Reshaping a nanobody against a Pricia tail protein

The starting design was a 115-residue nanobody, modelled with all three of its binding loops (CDRs) and part of its framework against the strands and loops of a tail protein from Pricia sp. No binding was measured here; every structure and outcome is a prediction.

The target, possibly one domain of the protein: MSALRENAITLLESAVVDLQNADPKTTVFTVPTGKTMVVTHVVIRSPSGSLAGGTDFDIGSGANADTWRQTISLTSMTAVTDYMVIPSIAATPVKYTLEAAAAAFGIKPITGATADVTATMDVFGYLF

The starting nanobody: QVQLVESGGGLVQAGGSLRLSCAASGFTVRNYDIYWYRQAPGKEREWVAAIEPYAGDPEYADSVKGRFTISRDNAKNTVYLQMNSLKPEDTAVYYCYVVLYQKYWGQGTQVTVSA

Structure prediction before any mutation:
């Protein structure tokens, strides 16, 4: 009998991510060996400057970071005190694929911010 | 302090090979995405290759797929770029890059490919 639930939704990892133009993915969390991940939501916070121009970001694993959410706009985050909560679903229920062991989950600018800017990305979910 | 030091650039004829090294200090290369970028004269810096943390997969720009290989030696805290079948279009200053608390760039190493 476990004293703790392994499936509790938690903050899995935080990392600084590169949100400038069309750069390769920044990985936030790599799924541990023997585990599978459900991502429930992501928070983008503490930008180093304005994310204006950042109209297209993909979030997920793989080279294109596109297994979870696609075409996320961050352009409205123009102040360093702004944050955005990105849920797993945009409008109606959408099927997502579980993130397998060794998956490197992160964010890739497709059309990133015009300024040389970073932010902190929090990945929330659970492992099983 | 975080430092990235590239080496291994030089002059080579088309079809030749070079291996670039990026020696890192102040952080553990195993734990981060490590990138190679290049910048040709008069052009914007462009992404070349990346390697994911831990035992993660490498990724490549379309222009270098099949010719370049990125790898990591965790014991030496060093990332490599093996460049084969070099073309004059590969002529550039090559930089390694990492995002930690902020963005960090190496000083660059010149690669020149003669026709």
């Amino acid at each position: 009998m476990s004293a703790l639930r392994e499936n509790a939704i938690t903050l899995l990892e935080s990392a600084v991510v590169d949100l400038q133009n069309a750069d390769p993915k920044t990985t936030v969390f790599t799924v541990p060996t023997g585990k599978t991940m459900v991502v429930t939501h992501v928070v983008i916070r503490s930008p180093s400057g304005s994310l204006a121009g950042g109209t297209d970001f993909d979030i997920g694993s793989g080279a294109n970071a596109d297994t979870w959410r696609q075409t996320i706009s961050l352009t409205s985050m123009t102040a360093v005190t702004d944050y955005m909560v990105i849920p797993s679903i945009a409008a109606t229920p959408v099927k997502y694929t579980l993130e397998a062991a060794a998956a490197a989950f992160g964010i890739k600018p497709i059309t990133g911010a015009t300024a040389d800017v970073t932010a902190t990305m929090d990945v929330f979910g659970y492992l099983f | 302090q975080v430092q990235l030091v590239e080496s291994g650039g030089g002059l080579v004829q088309a079809g030749g090979s070079l291996r670039l090294s990026c020696a890192a200090s102040g952080f553990t290369v195993r734990n981060y995405d490590i990138y190679w970028y290049r910048q040709a004269p008069g052009k914007e810096r462009e992404w070349v290759a990346a390697i994911e943390p831990y035992a993660g997969d490498p990724e490549y720009a379309d222009s270098v797929k099949g010719r370049f290989t990125i790898s990591r030696d965790n014991a030496k805290n060093t990332v490599y770029l093996q460049m084969n079948s070099l073309k004059p279009e590969d002529t550039a200053v090559y930089y390694c890059y990492v995002v930690l608390y902020q963005k960090y760039w190496g000083q660059g190493t010149q690669v020149t490919v003669s026709a």

Numbering runs sequentially along each chain, without an antibody scheme. CDR1 lay along the target's Pro24 to Thr27, with framework Trp47 also resting on Pro24. CDR2 reached the target's Lys25, Thr27, Thr30, Ala63 and Ala104, while CDR3 faced its Val16, Asp18, Asp116 and Thr118. A script made substitutions in the nanobody, each time on the current lead, initially the starting design.

The first design combined Glu52→Thr and Lys103→Ala. Glu52, in CDR2, had formed a salt bridge with the target's Lys25 and rested on its Ala104. Lys103, in CDR3, had paired with the target's Asp18 and Asp116 and lain against Thr118. The result was a large predicted loss, with no reliable binding pose. Removing complementary charges from both loops was the likely cause.

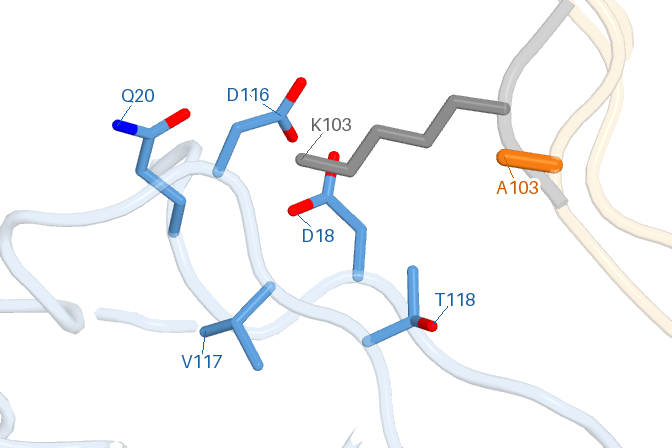
Lys103→Ala near the target's Asp18, Asp116 and Thr118, with the old side chain gray, the new one orange and target residues blue. Here and below, any dashes link polar atoms that lie close in one sampled model; the text follows the consensus of the predictions, so the two can differ.

Pro53→Gly and Tyr54→Pro altered CDR2 neighbors that had packed against the target's Thr27 and Thr30, respectively. This design was predicted to bind far more weakly and could not be placed with confidence. Shifting a rigid proline along the loop and introducing a flexible glycine may have distorted the backbone.

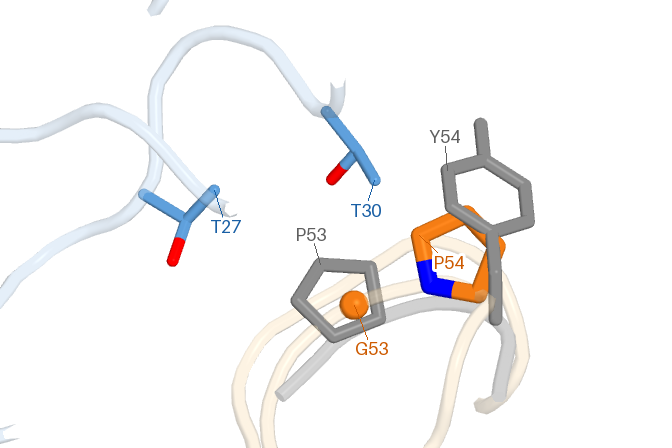
Pro53→Gly and Tyr54→Pro, overlaid on the earlier pose, beside the target's Thr27 and Thr30.

Pro53→Arg and Lys103→Arg replaced the proline on the target's Thr27 and the lysine bridging its Asp18 and Asp116. The pair was computed to be highly unfavorable, leaving the pose uncertain. Position 103 stayed positive, so arginine's bulk at either site, or the loss of proline's rigidity, may have been responsible.

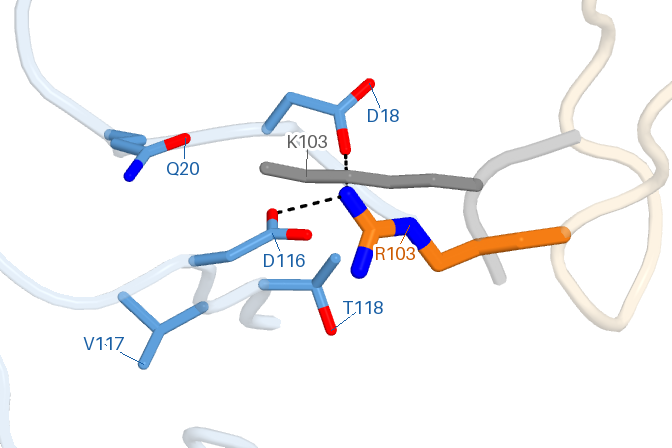
Lys103→Arg near the target's Asp18, Asp116 and Thr118.

Next came Glu59→Asp in CDR2 and Tyr101→His in CDR3. Glu59 had rested on the target's Ala63, while Tyr101 only grazed its Val16. Predicted binding was essentially unchanged, and the starting design remained the lead. The shorter Asp59 brushed the target's Ala63 and Lys108, and His101 still skimmed Val16, suggesting that both positions were peripheral.

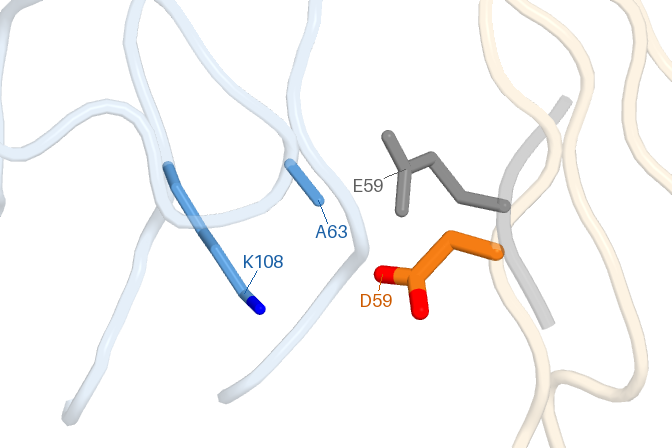
Glu59→Asp beside the target's Ala63 and Lys108.

Asp33→Ile and Tyr35→Arg both fell in CDR1. Asp33 had hydrogen-bonded to the backbone and side chain of the target's Thr27, while Tyr35 packed on its Pro24 and bonded to the Lys25 backbone. The design underperformed badly in silico and yielded no dependable pose. Isoleucine's side chain cannot form hydrogen bonds, which offered one plausible explanation.

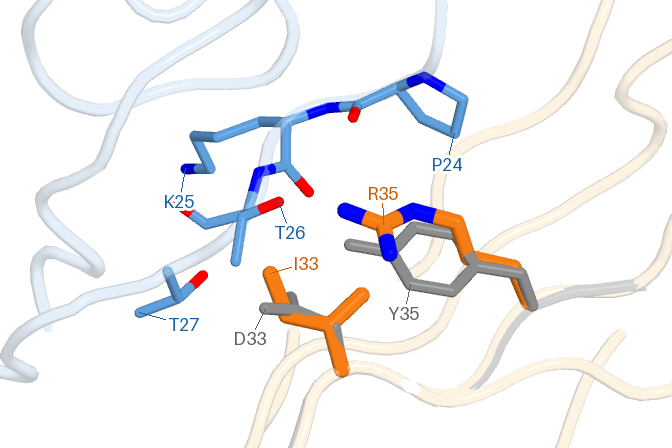
Asp33→Ile and Tyr35→Arg, superimposed on the earlier pose, along the target's Pro24 to Thr27.

Tyr54→Ile and Tyr101→Asp replaced one ring lying on the target's Thr30 and another just reaching its Val16. This design was predicted to bind more tightly and became the current lead, carrying both substitutions forward. Ile54 still packed on Thr30, and Asp101 hardly met Val16. Isoleucine may suit threonine's methyl group, but the similar contacts did not explain the gain or show which substitution supplied it.

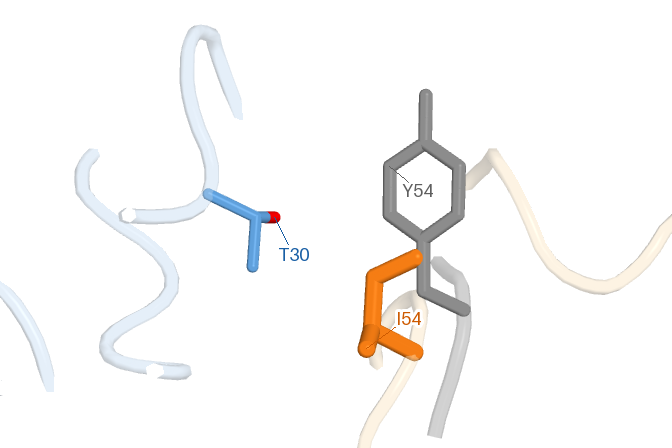
Tyr54→Ile beside the target's Thr30.

Ile54→Val and Val99→Ala shortened the side chains resting on the target's Thr30 and, from CDR3, its Val16. Together they were predicted to diminish binding sharply, and no convincing pose emerged. Smaller side chains probably left gaps at one or both hydrophobic contacts.

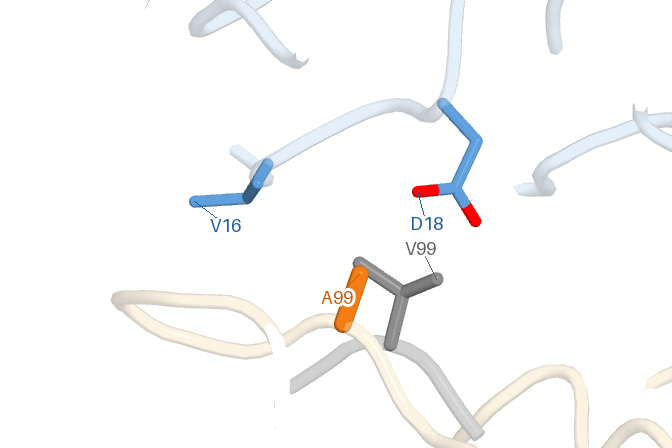
Val99→Ala near the target's Val16 and Asp18.

Another design paired Tyr35→Pro with Ile54→Asn. In the current lead, Tyr35 packed on the target's Pro24 and Lys25 and bonded to the latter's backbone, while Ile54 covered its Thr30. The outcome was a predicted loss. Pro35 kept only the Pro24 contact, and polar Asn54 scarcely reached Thr30. The binder's Asp33 gained packing on the target's Thr26, and Lys103 a hydrogen bond to its Gln20, but these apparently did not compensate.

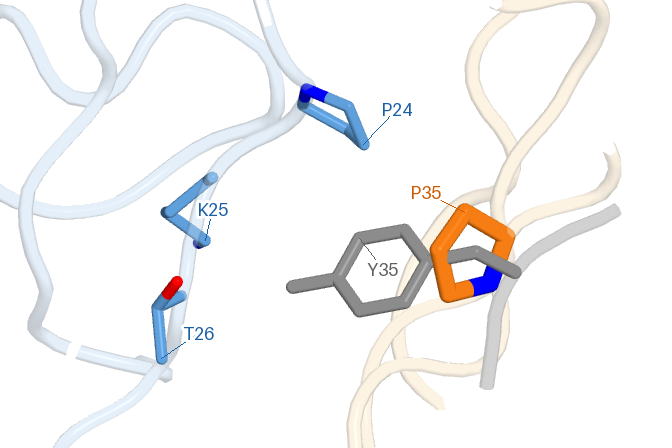
Tyr35→Pro beside the target's Pro24, Lys25 and Thr26.

Asp33→Gln and Ile54→Val changed the hydrogen-bonding partner of the target's Thr27 and the residue on its Thr30. Binding was predicted to be much weaker, with no trustworthy pose. Glutamine can form hydrogen bonds, but it is longer than aspartate and uncharged, so it may have fitted poorly. The smaller valine could also have contributed.

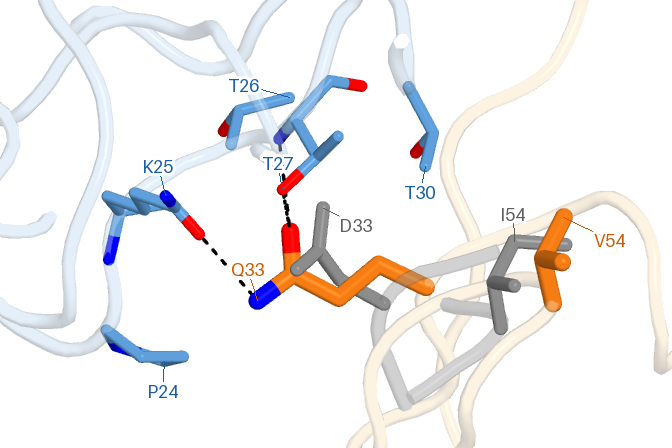
Asp33→Gln and Ile54→Val near the target's Pro24 to Thr27 and Thr30.

Tyr35→Arg and Pro53→Thr replaced the ring on the target's Pro24 and Lys25 and the proline on its Thr27. The design underperformed the current lead in silico. Arg35 formed a salt bridge with the target's Asp18, packed on Pro24, and hydrogen-bonded to the Pro24 backbone and Thr26, while Thr53 still met Thr27. These new bonds may not have repaid the lost Lys25 contacts or proline's stiffness. Since Arg35 allowed a pose here, Ile33 seemed the likelier source of trouble in their earlier pairing.

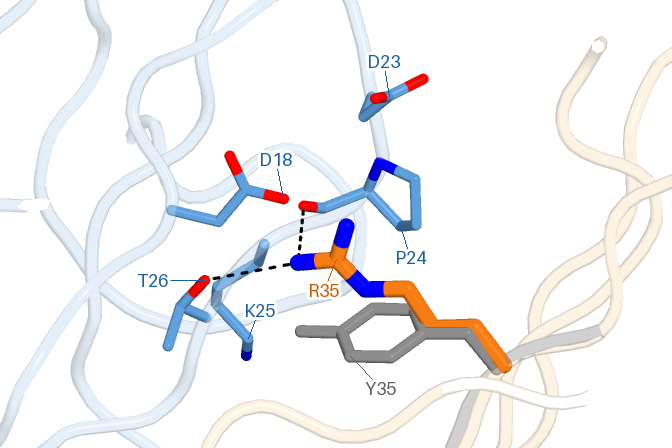
Tyr35→Arg among the target's Asp18 and Asp23 to Thr26.

Asp33→Gln and Pro53→Asn altered residues that both touched the target's Thr27, the aspartate through hydrogen bonds as well as packing. The combination was computed to be strongly unfavorable, and its placement was unresolved. Disturbing that threonine's partners in both CDR1 and CDR2 probably undermined the fit.

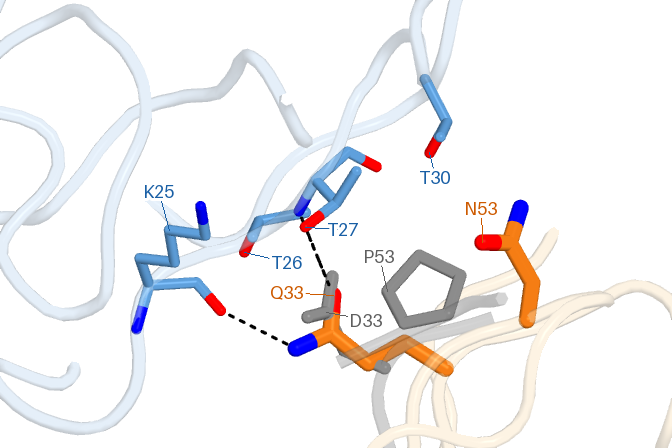
Asp33→Gln and Pro53→Asn near the target's Lys25, Thr26, Thr27 and Thr30.

Within CDR3, Val99→Lys and Lys103→Val exchanged the valine on the target's Val16 with the lysine between its Asp18 and Asp116. A steep predicted loss followed, without a credible pose. Net charge was unchanged, which suggested that location mattered: the swap would put a charge by a hydrophobic side chain and leave a hydrophobic one facing acids.

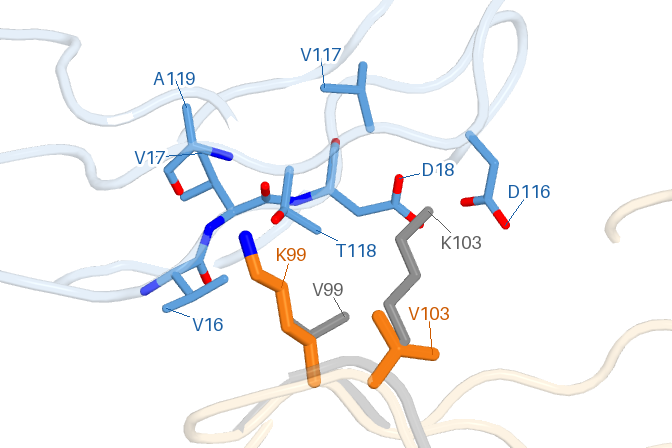
Val99→Lys and Lys103→Val, laid over the earlier pose, near the target's Val16, Asp18, Asp116 and Thr118.

Glu52→Gln came with Leu100→Thr. Glu52 had paired with the target's Lys25 and packed on its Ala104, whereas Leu100, in CDR3, only brushed its Val16. This design was predicted to bind more weakly. Gln52 made glancing contacts with the target's Lys25, Gly62, Ala63 and Ala104, and Thr100 stayed marginal. Because glutamine keeps glutamate's shape without its charge, the missing salt bridge was the likeliest reason.

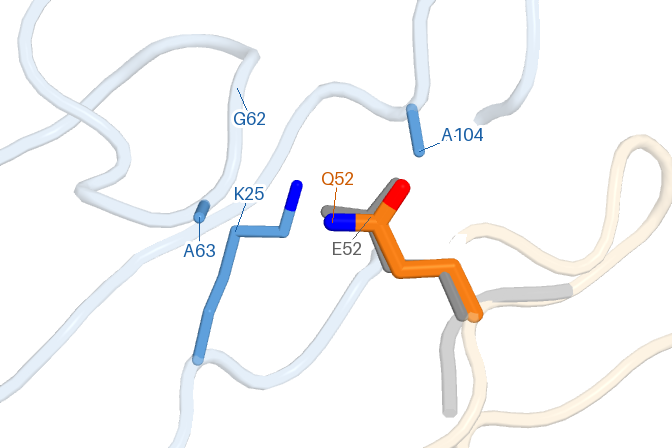
Glu52→Gln among the target's Lys25, Gly62, Ala63 and Ala104.

Asp33→Leu and Tyr35→Val replaced the CDR1 residues bonded to the target's Thr27 and Lys25. They were predicted to diminish binding greatly, and the nanobody found no well-defined position. With both side chains purely hydrophobic, the target's backbone probably lost its hydrogen-bonding partners along this stretch.

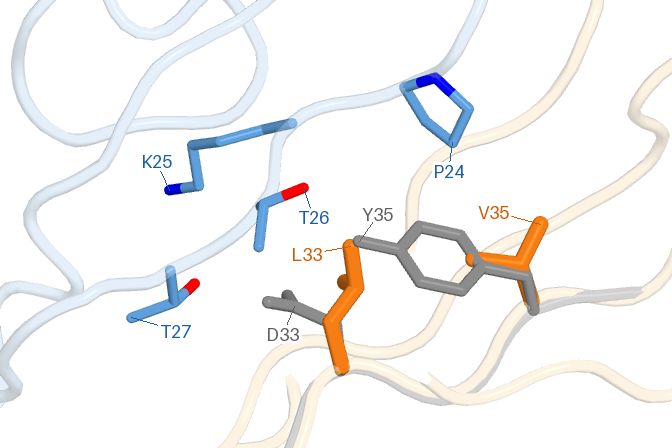
Asp33→Leu and Tyr35→Val, placed on the earlier pose, along the target's Pro24 to Thr27.

Asp33→Glu lengthened the acid bonded to the target's Thr27, while Tyr97→Ala removed a CDR3 hydrogen bond to its Asp18. The design underperformed by a wide margin in silico, with no reliable pose. Keeping the negative charge at position 33 was not enough in this pairing. Glutamate may have been too long, or losing the tyrosine may have left a cavity.

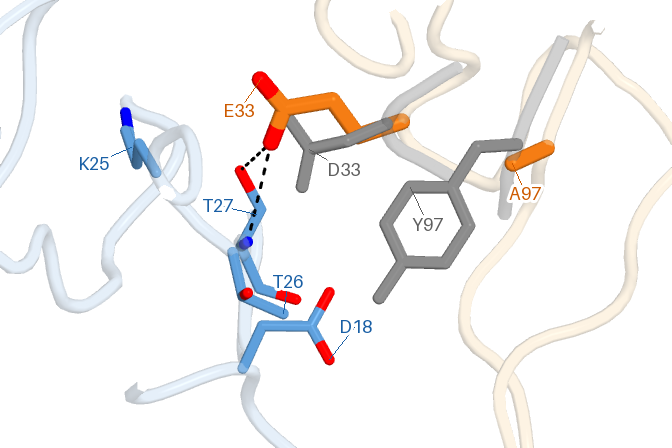
Asp33→Glu and Tyr97→Ala near the target's Asp18, Lys25, Thr26 and Thr27.

Tyr97→Arg and Val99→Ile changed the tyrosine bonded to the target's Asp18 and the valine on its Val16. The pair was predicted to boost binding, and both entered the current lead. Arg97 formed salt bridges with the target's Asp18 and Asp23, and Ile99 packed on both Val16 and Asp18. The binder's Lys103 also gained a salt bridge to Asp23, and it kept the one to Asp116 despite no longer packing there. Added positive charge at this acidic patch and fuller packing could each have helped.

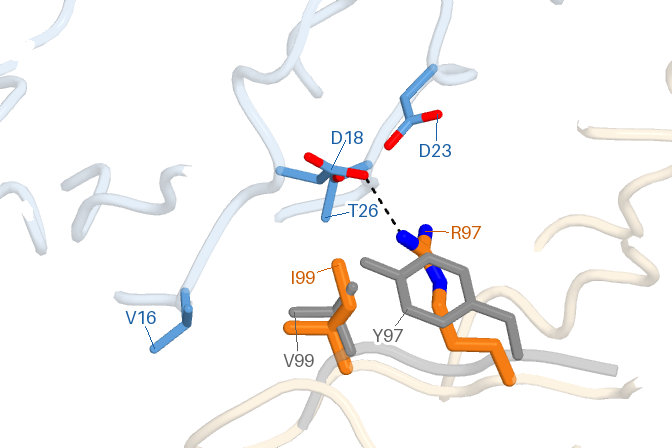
Tyr97→Arg and Val99→Ile near the target's Val16, Asp18, Asp23 and Thr26.

Leu100→Ile and Lys103→Asn followed. Leu100 had skimmed the target's Val16, while Lys103 now paired with its Asp18, Asp23 and Asp116 and lay against Thr118. The substitutions were computed to be unfavorable. Ile100 remained marginal, and Asn103 offered only a hydrogen bond to Asp18. The binder's Ile99 picked up packing on the target's Val17, but the lost salt bridges probably outweighed it.

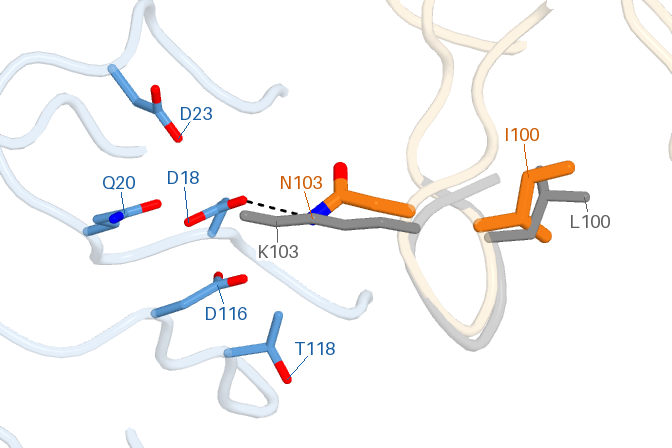
Lys103→Asn and Leu100→Ile with the target's Asp18, Gln20, Asp23, Asp116 and Thr118.

Ile34→Met in CDR1 was paired with Ala55→Tyr in CDR2. Ile34 had no consistent contact with the target, and Ala55 only grazed its Ala102. This design outperformed the current lead in silico and took its place. Tyr55 packed on the target's Thr30 and Ala102 and hydrogen-bonded to its Thr33, while Met34 stayed out of the interface. The ring probably filled unused space, although an indirect effect of methionine could not be excluded.

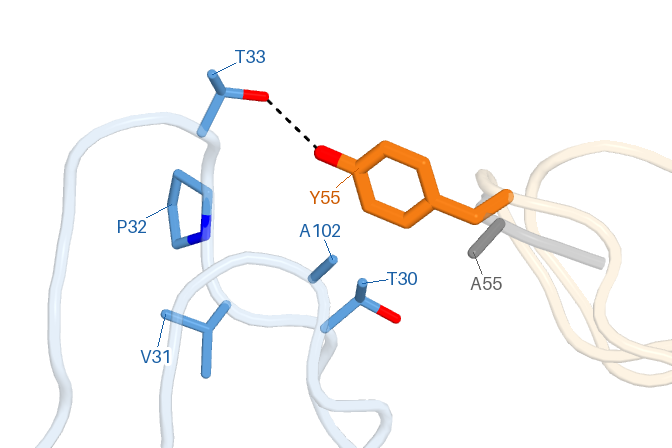
Ala55→Tyr beside the target's Thr30, Thr33 and Ala102.

That design was the best overall, carrying Ile34→Met, Tyr54→Ile, Ala55→Tyr, Tyr97→Arg, Val99→Ile and Tyr101→Asp. It was predicted to bind far more tightly than the start, with a confidently modelled interface. Its framework Tyr37 also hydrogen-bonded to the target's Asp23, and its Lys103 to the target's Gln20.

The final sequence: QVQLVESGGGLVQAGGSLRLSCAASGFTVRNYDMYWYRQAPGKEREWVAAIEPIYGDPEYADSVKGRFTISRDNAKNTVYLQMNSLKPEDTAVYYCRVILDQKYWGQGTQVTVSA

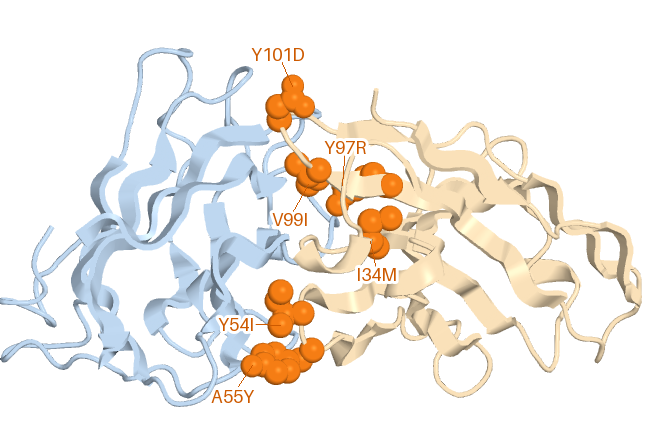
The whole final complex, with the target pale blue, the nanobody pale orange and side chains that differ from the start as orange spheres.

Substitutions always came in pairs, so preferences at single positions remain inferences. The predictions favor matched charges: Arg97 and Lys103 on the binder facing the target's Asp18, Asp23 and Asp116, and Glu52 facing its Lys25. Along the target's Pro24 to Thr27, they favor the short, hydrogen-bonding Asp33, an aromatic Tyr35 that reaches the backbone, and a rigid Pro53, supported by framework Tyr37 and Trp47.

They also favor substantial hydrophobic side chains, with Ile99 on the target's Val16 and Ile54 on its Thr30, plus a hydroxyl-bearing ring at binder position 55 that reaches the target's Ala102 and Thr33. Binder positions 59 and 101 appeared more tolerant. The predictions argue against replacing Asp33, neutralizing Glu52 or Lys103, shrinking the side chains at 54 and 99, or moving positive charge away from the target's acidic patch.